Scientist: The target is an arsenate reductase from Gammaproteobacteria: MITLYGIPNCDTVKRARQRLDAGNIQYRFHDFRRDGLEPALAQHWLQQLGADTVLNRRGTSWRALPDADKTDLDTARASALIVAHPSIVKRPVFDRDGALRVGFAKGEEDAVLAWLKG

The starting binder is a nanobody, numbered sequentially along its chain: QVQLVESGGGLVQAGGSLRLSCAASGRTFSDDDTAWFRQAPGKEREFVAAVLENGKTGYADSVKGRFTISRDNAKNTVFLQMNSLKPEDTAVYYCAAEDVDDKSDDMDDSFYWGQGTQVTVSS

Structure prediction before any mutation:
Amino acid sequence: MITLYGIPNCDTVKRARQRLDAGNIQYRFHDFRRDGLEPALAQHWLQQLGADTVLNRRGTSWRALPDADKTDLDTARASALIVAHPSIVKRPVFDRDGALRVGFAKGEEDAVLAWLKG
Amino acid sequence: QVQLVESGGGLVQAGGSLRLSCAASGRTFSDDDTAWFRQAPGKEREFVAAVLENGKTGYADSVKGRFTISRDNAKNTVFLQMNSLKPEDTAVYYCAAEDVDDKSDDMDDSFYWGQGTQVTVSS
């Protein structure tokens, strides 16, 4: 089972879904702006991937956060921050039977699709 | 196709005010995190202010208390009210809408950018 986490209006997420559909790759889409991210899921992503992989520290939503909220993050505090501000995570996130991969950059699309096929 | 168009720049004396506007087509600002950046000649673009999809705002330390970002969802427009302007605020100001990928460290690949509007603050 493949789950694609993202925001439907994000162009990178749209491009990923188009490529998965064109490749006949079956997946479930999870809109985390509408449906959120469960704290346990956010914590799991942080533990498996690390904060540097999960958080988009170059993004607008990260830059808008108060510095106090971003200092000395442990996994629990980072998880709570993600639940409160889902836009600070990188997207899309792919879950293939528990294996995680983040992103769908234009130069990496074929590699991601190959990874999703197994 | 996404287009962002900035307006409202110009020449102003120190201590004065300007209001910048950014109108979007091909994308809905209420669904996005939107920001203003600026670039002085010979320098890299720097973050100025952001308004997030949930309405929260953030500012660079250098403009905090002087600049206010806001969004009018009905007009699909983001504004930057700039008060108490200083000569060091002189720059081209760019509106940006975020479309972020985890592998991009290049600001040009992570945002849709407008063409920019010049702000010049004289002594």
């Amino acid at each position: 089972m493949i789950t694609l986490y993202g925001i439907p209006n994000c162009d990178t997420v749209k491009r990923a879904r188009q490529r998965l559909d064109a490749g006949n790759i079956q997946y479930r889409f999870h809109d985390f702006r509408r449906d959120g991210l469960e704290p346990a899921l956010a914590q799991h992503w942080l533990q498996q991937l690390g904060a540097d992989t999960v958080l988009n520290r170059r993004g607008t939503s990260w830059r808008a956060l108060p510095d106090a909220d971003k200092t000395d993050l442990d996994t629990a505090r980072a998880s709570a921050l993600i639940v409160a501000h889902p836009s600070i995570v990188k997207r899309p996130v792919f879950d293939r039977d528990g294996a995680l991969r983040v992103g769908f950059a234009k130069g990496e699309e074929d590699a991601v699709l190959a990874w999703l096929k197994g | 196709q996404v287009q962002l168009v900035e307006s409202g720049g110009g020449l102003v004396q120190a201590g004065g005010s300007l209001r910048l506007s950014c109108a979007a087509s091909g994308r809905t600002f209420s669904d996005d995190d939107t920001a203003w950046f600026r670039q002085a000649p010979g320098k890299e673009r720097e973050f100025v202010a952001a308004v997030l999809e949930n309405g929260k705002t953030g500012y660079a330390d250098s403009v905090k208390g002087r600049f206010t970002i806001s969004r009018d969802n009905a007009k699909n427009t983001v504004f930057l009210q700039m008060n108490s302007l200083k000569p060091e605020d002189t720059a081209v100001y760019y509106c940006a809408a975020e479309d972020v990928d985890d592998k991009s460290d290049d600001m040009d690949d992570s945002f849709y950018w407008g063409q920019g509007t010049q702000v010049t603050v004289s002594s």

How does it sit?

Colleague: All the structures and binding outcomes here are predictions from modelled interfaces, and none is measured. The binder's CDR1 and CDR2 lie against target N9, D11, R33 and the helix carrying T60, S61 and A64. Framework F47 rests on target R63, while CDR3 reaches target D11, N56, T60, K90 and A105.

Scientist: What happens to affinity when E98V/V100Y is introduced?

Colleague: Predicted affinity falls sharply. In CDR3, E98 hydrogen-bonds to target N56 and T60, and V100 rests against that same asparagine. The mutant has no reliable pose, but valine cannot make glutamate's side-chain hydrogen bonds, a plausible cost.

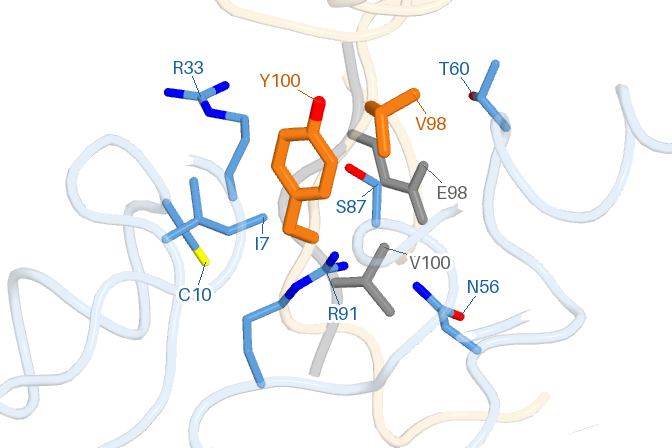
E98V/V100Y near target N56, T60 and R91, with old side chains gray, new ones orange and target residues blue. The close-ups each come from a single predicted structure, whose polar contacts are dashed; the text counts only contacts that most of the models share.

Scientist: Does R27Y/S104A compromise recognition?

Colleague: Yes, predicted recognition suffers. CDR1's R27 forms a salt bridge with target D11 and a hydrogen bond to the target's N9 backbone, whereas CDR3's S104 only grazes target R58. The mutant's placement is uncertain, though I suspect the lost positive charge.

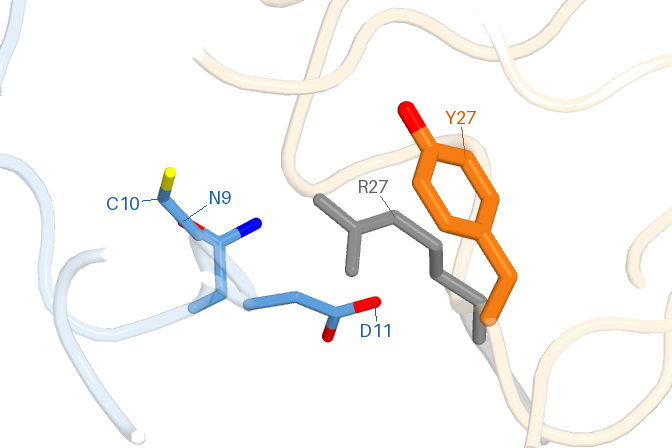
R27Y beside target N9, C10 and D11.

Scientist: What's the verdict on D102I/K103Y?

Colleague: Unfavourable, with weaker predicted binding. The binder's D102 lies against target K90, V102 and G103, bonding to K90 through its backbone, and K103 touches target A105. No dependable pose emerges to show which change matters.

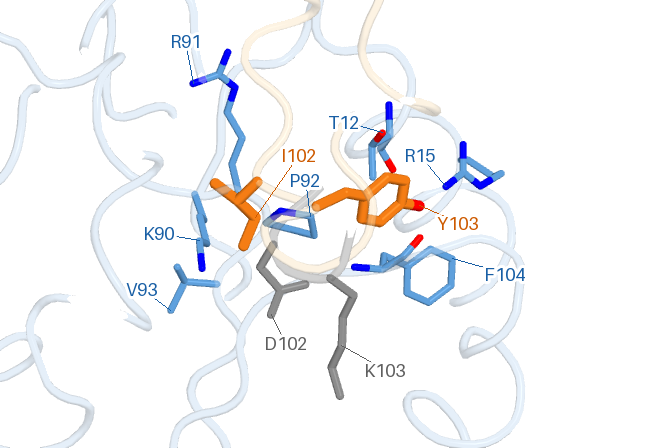
D102I/K103Y overlaid on the earlier pose, near target T12, R15, K90 and R91.

Scientist: What does A35Y/E53Y do to binding?

Colleague: It weakens predicted binding. CDR1's A35 sits against target T60, and CDR2's E53 pairs with the charge of target R33. Tyrosine might crowd the first site and gives up the salt bridge at the second, but the model cannot place this mutant firmly.

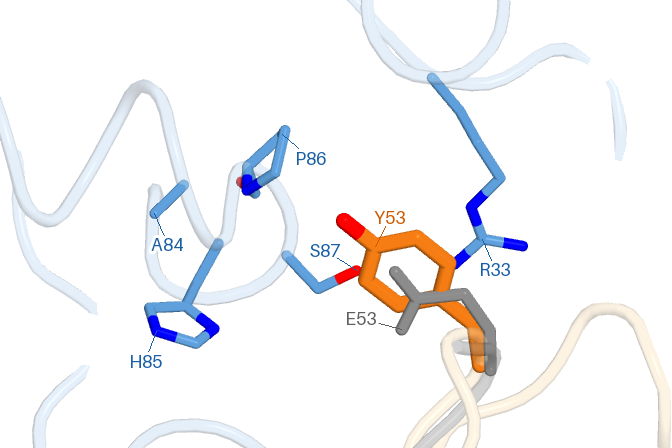
E53Y overlaid on the earlier pose, near target R33, H85 and S87.

Scientist: What happens to affinity with A35L/D102Q?

Colleague: Predicted affinity drops steeply. The changes affect binder contacts with target T60 and K90, and the pose is again unresolved. Both mutants that enlarge A35 fare badly, suggesting limited room, although each carries another change.

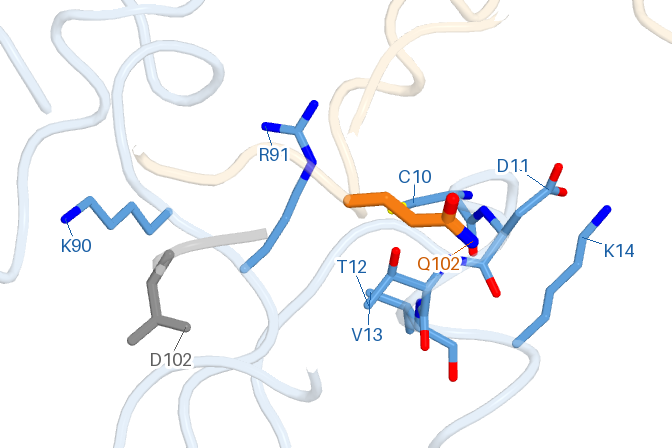
D102Q overlaid on the earlier pose, near target T12, K90 and R91.

Scientist: Does D102F/D105R compromise recognition?

Colleague: No, predicted recognition is about the same. D102's contacts around target K90 go, as does D105's light touch on target R58, and neither replacement finds a consistent partner. The contacts don't explain this tolerance, but aspartate seems dispensable at 102. The starting design remains the best so far.

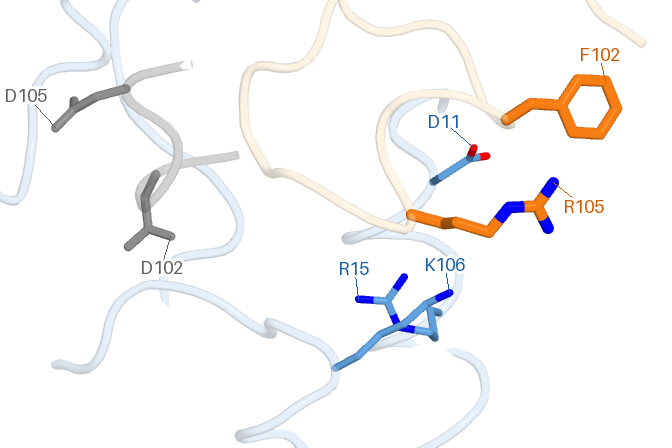
D102F/D105R near target D11, R15 and K106, with the old binder overlaid on the new pose.

Scientist: What's the verdict on A50T/L52I?

Colleague: Unfavourable: modelled binding weakens. In CDR2, L52 nestles against target T60, S61 and A64, with A50 at the edge of that patch. Both replacements branch close to the backbone and may fit the helix less well, though there is no trustworthy pose to check.

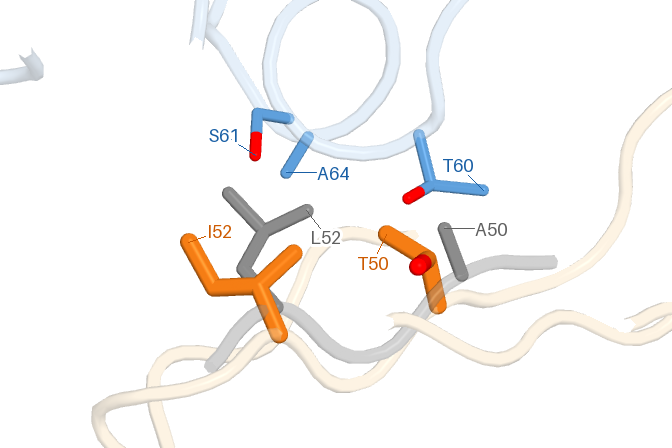
A50T/L52I beside target T60, S61 and A64.

Scientist: What does E53W/D101Y do to binding?

Colleague: It strengthens predicted binding, making this the best design so far. W53 gives up the salt bridge but still packs against target R33, and a broad aromatic ring can suit arginine's flat, charged end. Y101 only brushes target T12 and A105, where D101 packs against A105, and binder D102 loses touch with target V102. Neither change can take sole credit, and both carry forward.

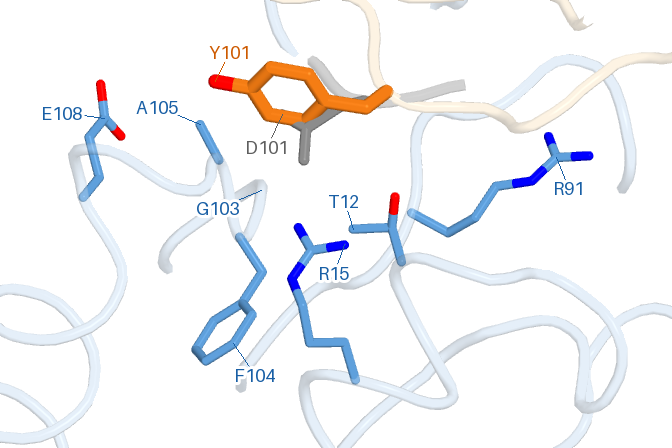
D101Y near target T12, R15 and A105.

Scientist: What happens to affinity when D31N/W53K is added?

Colleague: Predicted affinity falls a long way. D31's backbone bonds to target N9 and R33 disappear, along with W53's packing. The pose shifts, and although binder Y101 gains contact with target N9, the salt bridges from binder R27 to target D11 and binder D33 to target R33 break. Repulsion between the new lysine and target R33 may contribute.

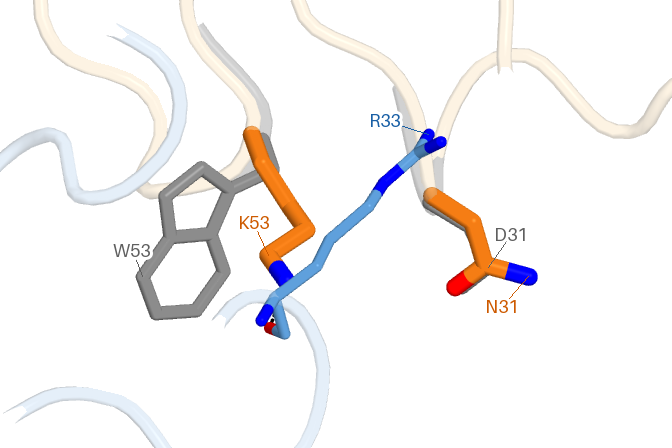
D31N/W53K near target R33, with the old binder overlaid on the new pose.

Scientist: Does L52S/G58K compromise recognition?

Colleague: Yes, severely, in the prediction. Serine offers little of leucine's nonpolar surface to the target's T60–A64 helix, and lysine adds bulk where the binder's G58 skims target A64. Either could matter, as the mutant has no convincing pose.

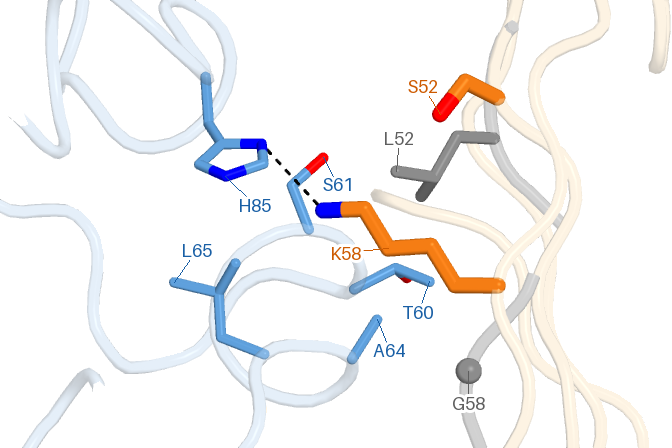
L52S/G58K near target T60, S61, A64 and H85.

Scientist: What's the verdict on D32N/D102K?

Colleague: Unfavourable, with weaker binding expected. CDR1's D32 hydrogen-bonds to target N9 and D102 now only grazes target K90; neither replacement keeps a stable contact. Binder D31 also loses its bond to target N9, and binder D33 its salt bridge to target R33, so CDR1's grip may be loosening.

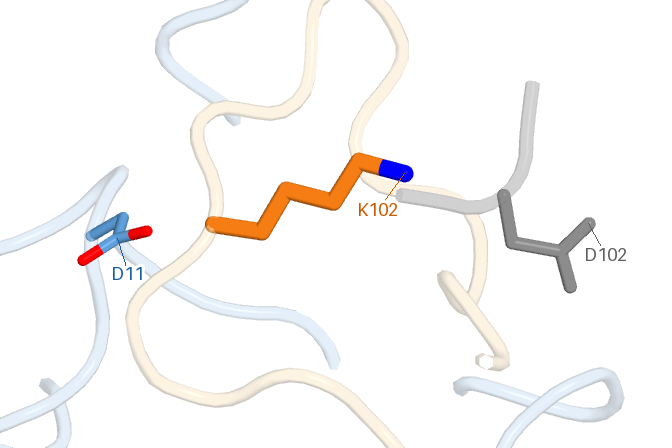
D102K near target D11, with the old binder overlaid on the new pose.

Scientist: What does D99G/K103Y do to binding?

Colleague: It strengthens modelled binding, and both changes join the best design so far. D99 hydrogen-bonds to target D11 and T12 but holds its negative charge close to D11's. Glycine plausibly relieves that repulsion while bonding to D11 backbone to backbone. Binder Y101 gains a backbone bond to target T12, and binder R27 bonds to the target's N9 backbone, though it nears the positive target K14. Position 103 has no lasting contact before or after.

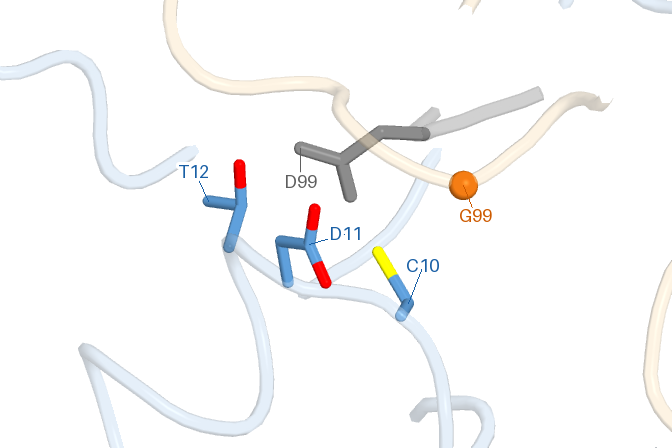
D99G beside target C10, D11 and T12.

Scientist: What happens to affinity with T34D/T57G?

Colleague: Predicted affinity falls. Binder positions 34 and 57 only skim target T60 and A64, respectively, with either side chain, so the contacts don't explain it.

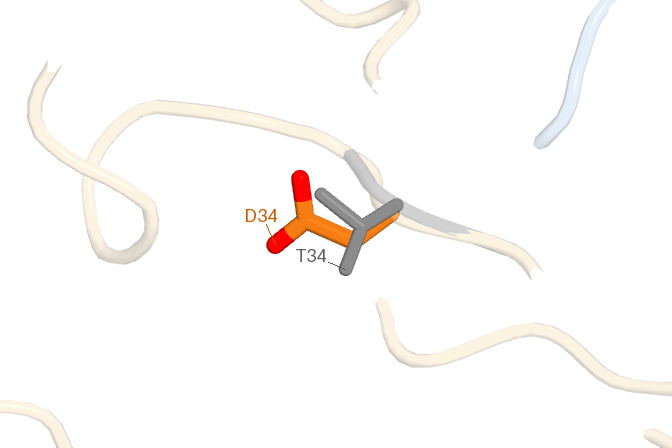
T34D, with no target residue near enough to be drawn.

Scientist: Does K56R/V100D compromise recognition?

Colleague: No, predicted recognition improves, so this becomes the best design so far. Where V100 merely grazes target D11 and T12, D100 packs against both, hydrogen-bonds to T12 and forms a salt bridge with target R15. In CDR2, R56 turns a faint contact with target H85 into a hydrogen bond. Binder Y103 also settles against target N56. These gains seem to outweigh the bonds that binder R27 and D32 lose to target N9.

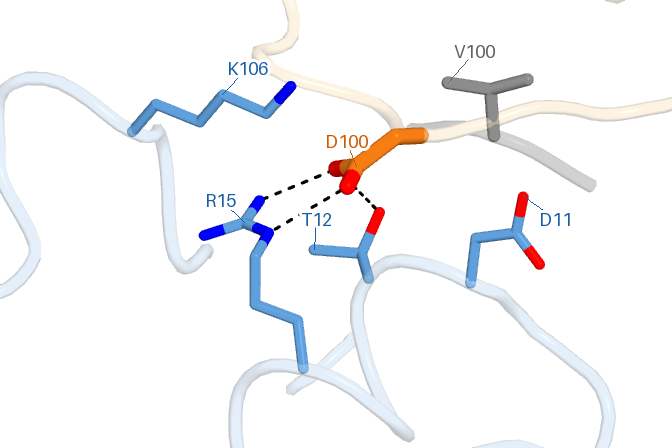
V100D near target D11, T12, R15 and K106.

Scientist: What's the verdict on D100E/Y103G?

Colleague: Unfavourable: predicted binding weakens. The longer E100 keeps the salt bridge to target R15 and adds another to target K106, but loses target T12. Glycine gives up Y103's packing on target N56 and K90 and its hydrogen bond to the target's R91 backbone. Extra charge pairing apparently cannot make up for those losses.

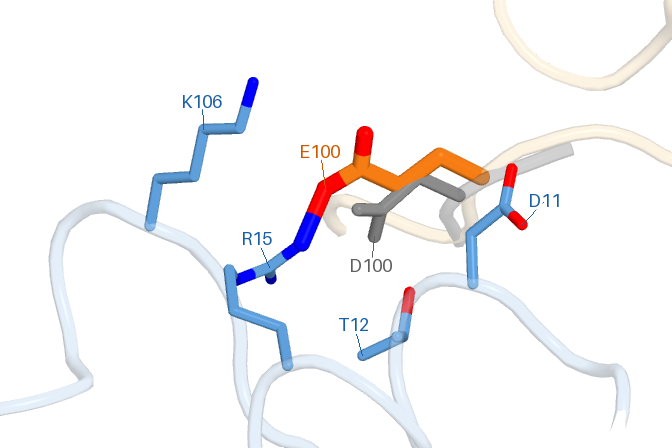
D100E near target D11, T12, R15 and K106.

Scientist: What does D106G/F111W do to binding?

Colleague: It greatly weakens predicted binding. In CDR3, W111 packs on target G59 and T60, where F111 only brushes R58 and T60, and position 106 still just grazes target R58. Binder D32, D33 and R56 gain contacts, while binder D31 loses its bond to target N9. That hardly explains so large a drop; perhaps glycine loosens the loop or tryptophan strains it.

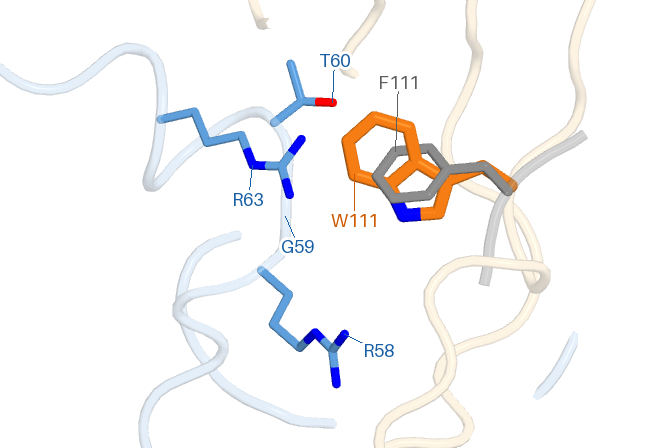
F111W near target R58, G59, T60 and R63.

Scientist: Which design comes out best overall?

Colleague: The one carrying E53W/K56R/D99G/V100D/D101Y/K103Y, with a confidently modelled interface and far better predicted binding than the start: QVQLVESGGGLVQAGGSLRLSCAASGRTFSDDDTAWFRQAPGKEREFVAAVLWNGRTGYADSVKGRFTISRDNAKNTVFLQMNSLKPEDTAVYYCAAEGDYDYSDDMDDSFYWGQGTQVTVSS

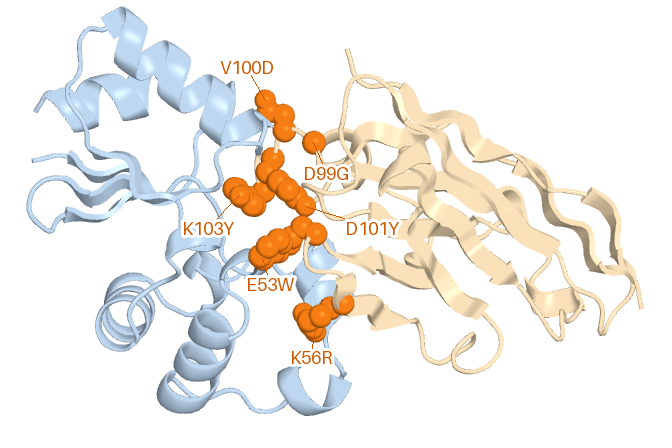
The final complex, with the target pale blue, the binder pale orange and side chains that differ from the start as orange spheres.

Scientist: So what does this target want from a binder?

Colleague: Around target D11, T12 and R15, the predictions favor a positive R27, glycine at 99 and a short acid at 100, with Y112 bonding to D11. At target R33, they favor aromatic W53 alongside the binder's acidic D33. The target's T60–A64 helix suits nonpolar L52, a small residue at 35 and hydrogen bonds from E98, with framework F37 and F47 against target R63. Binder Y101 and Y103 cover target N56, Y103 also reaches target K90 and R91, and binder R56 bonds to target H85.

The predictions argue against lysine facing target R33, removing CDR1's acids, enlarging A35 or replacing L52. Added contacts alone are no guarantee, and even lightly touching loop residues may matter. Since the changes come in pairs, each single-position preference remains an inference.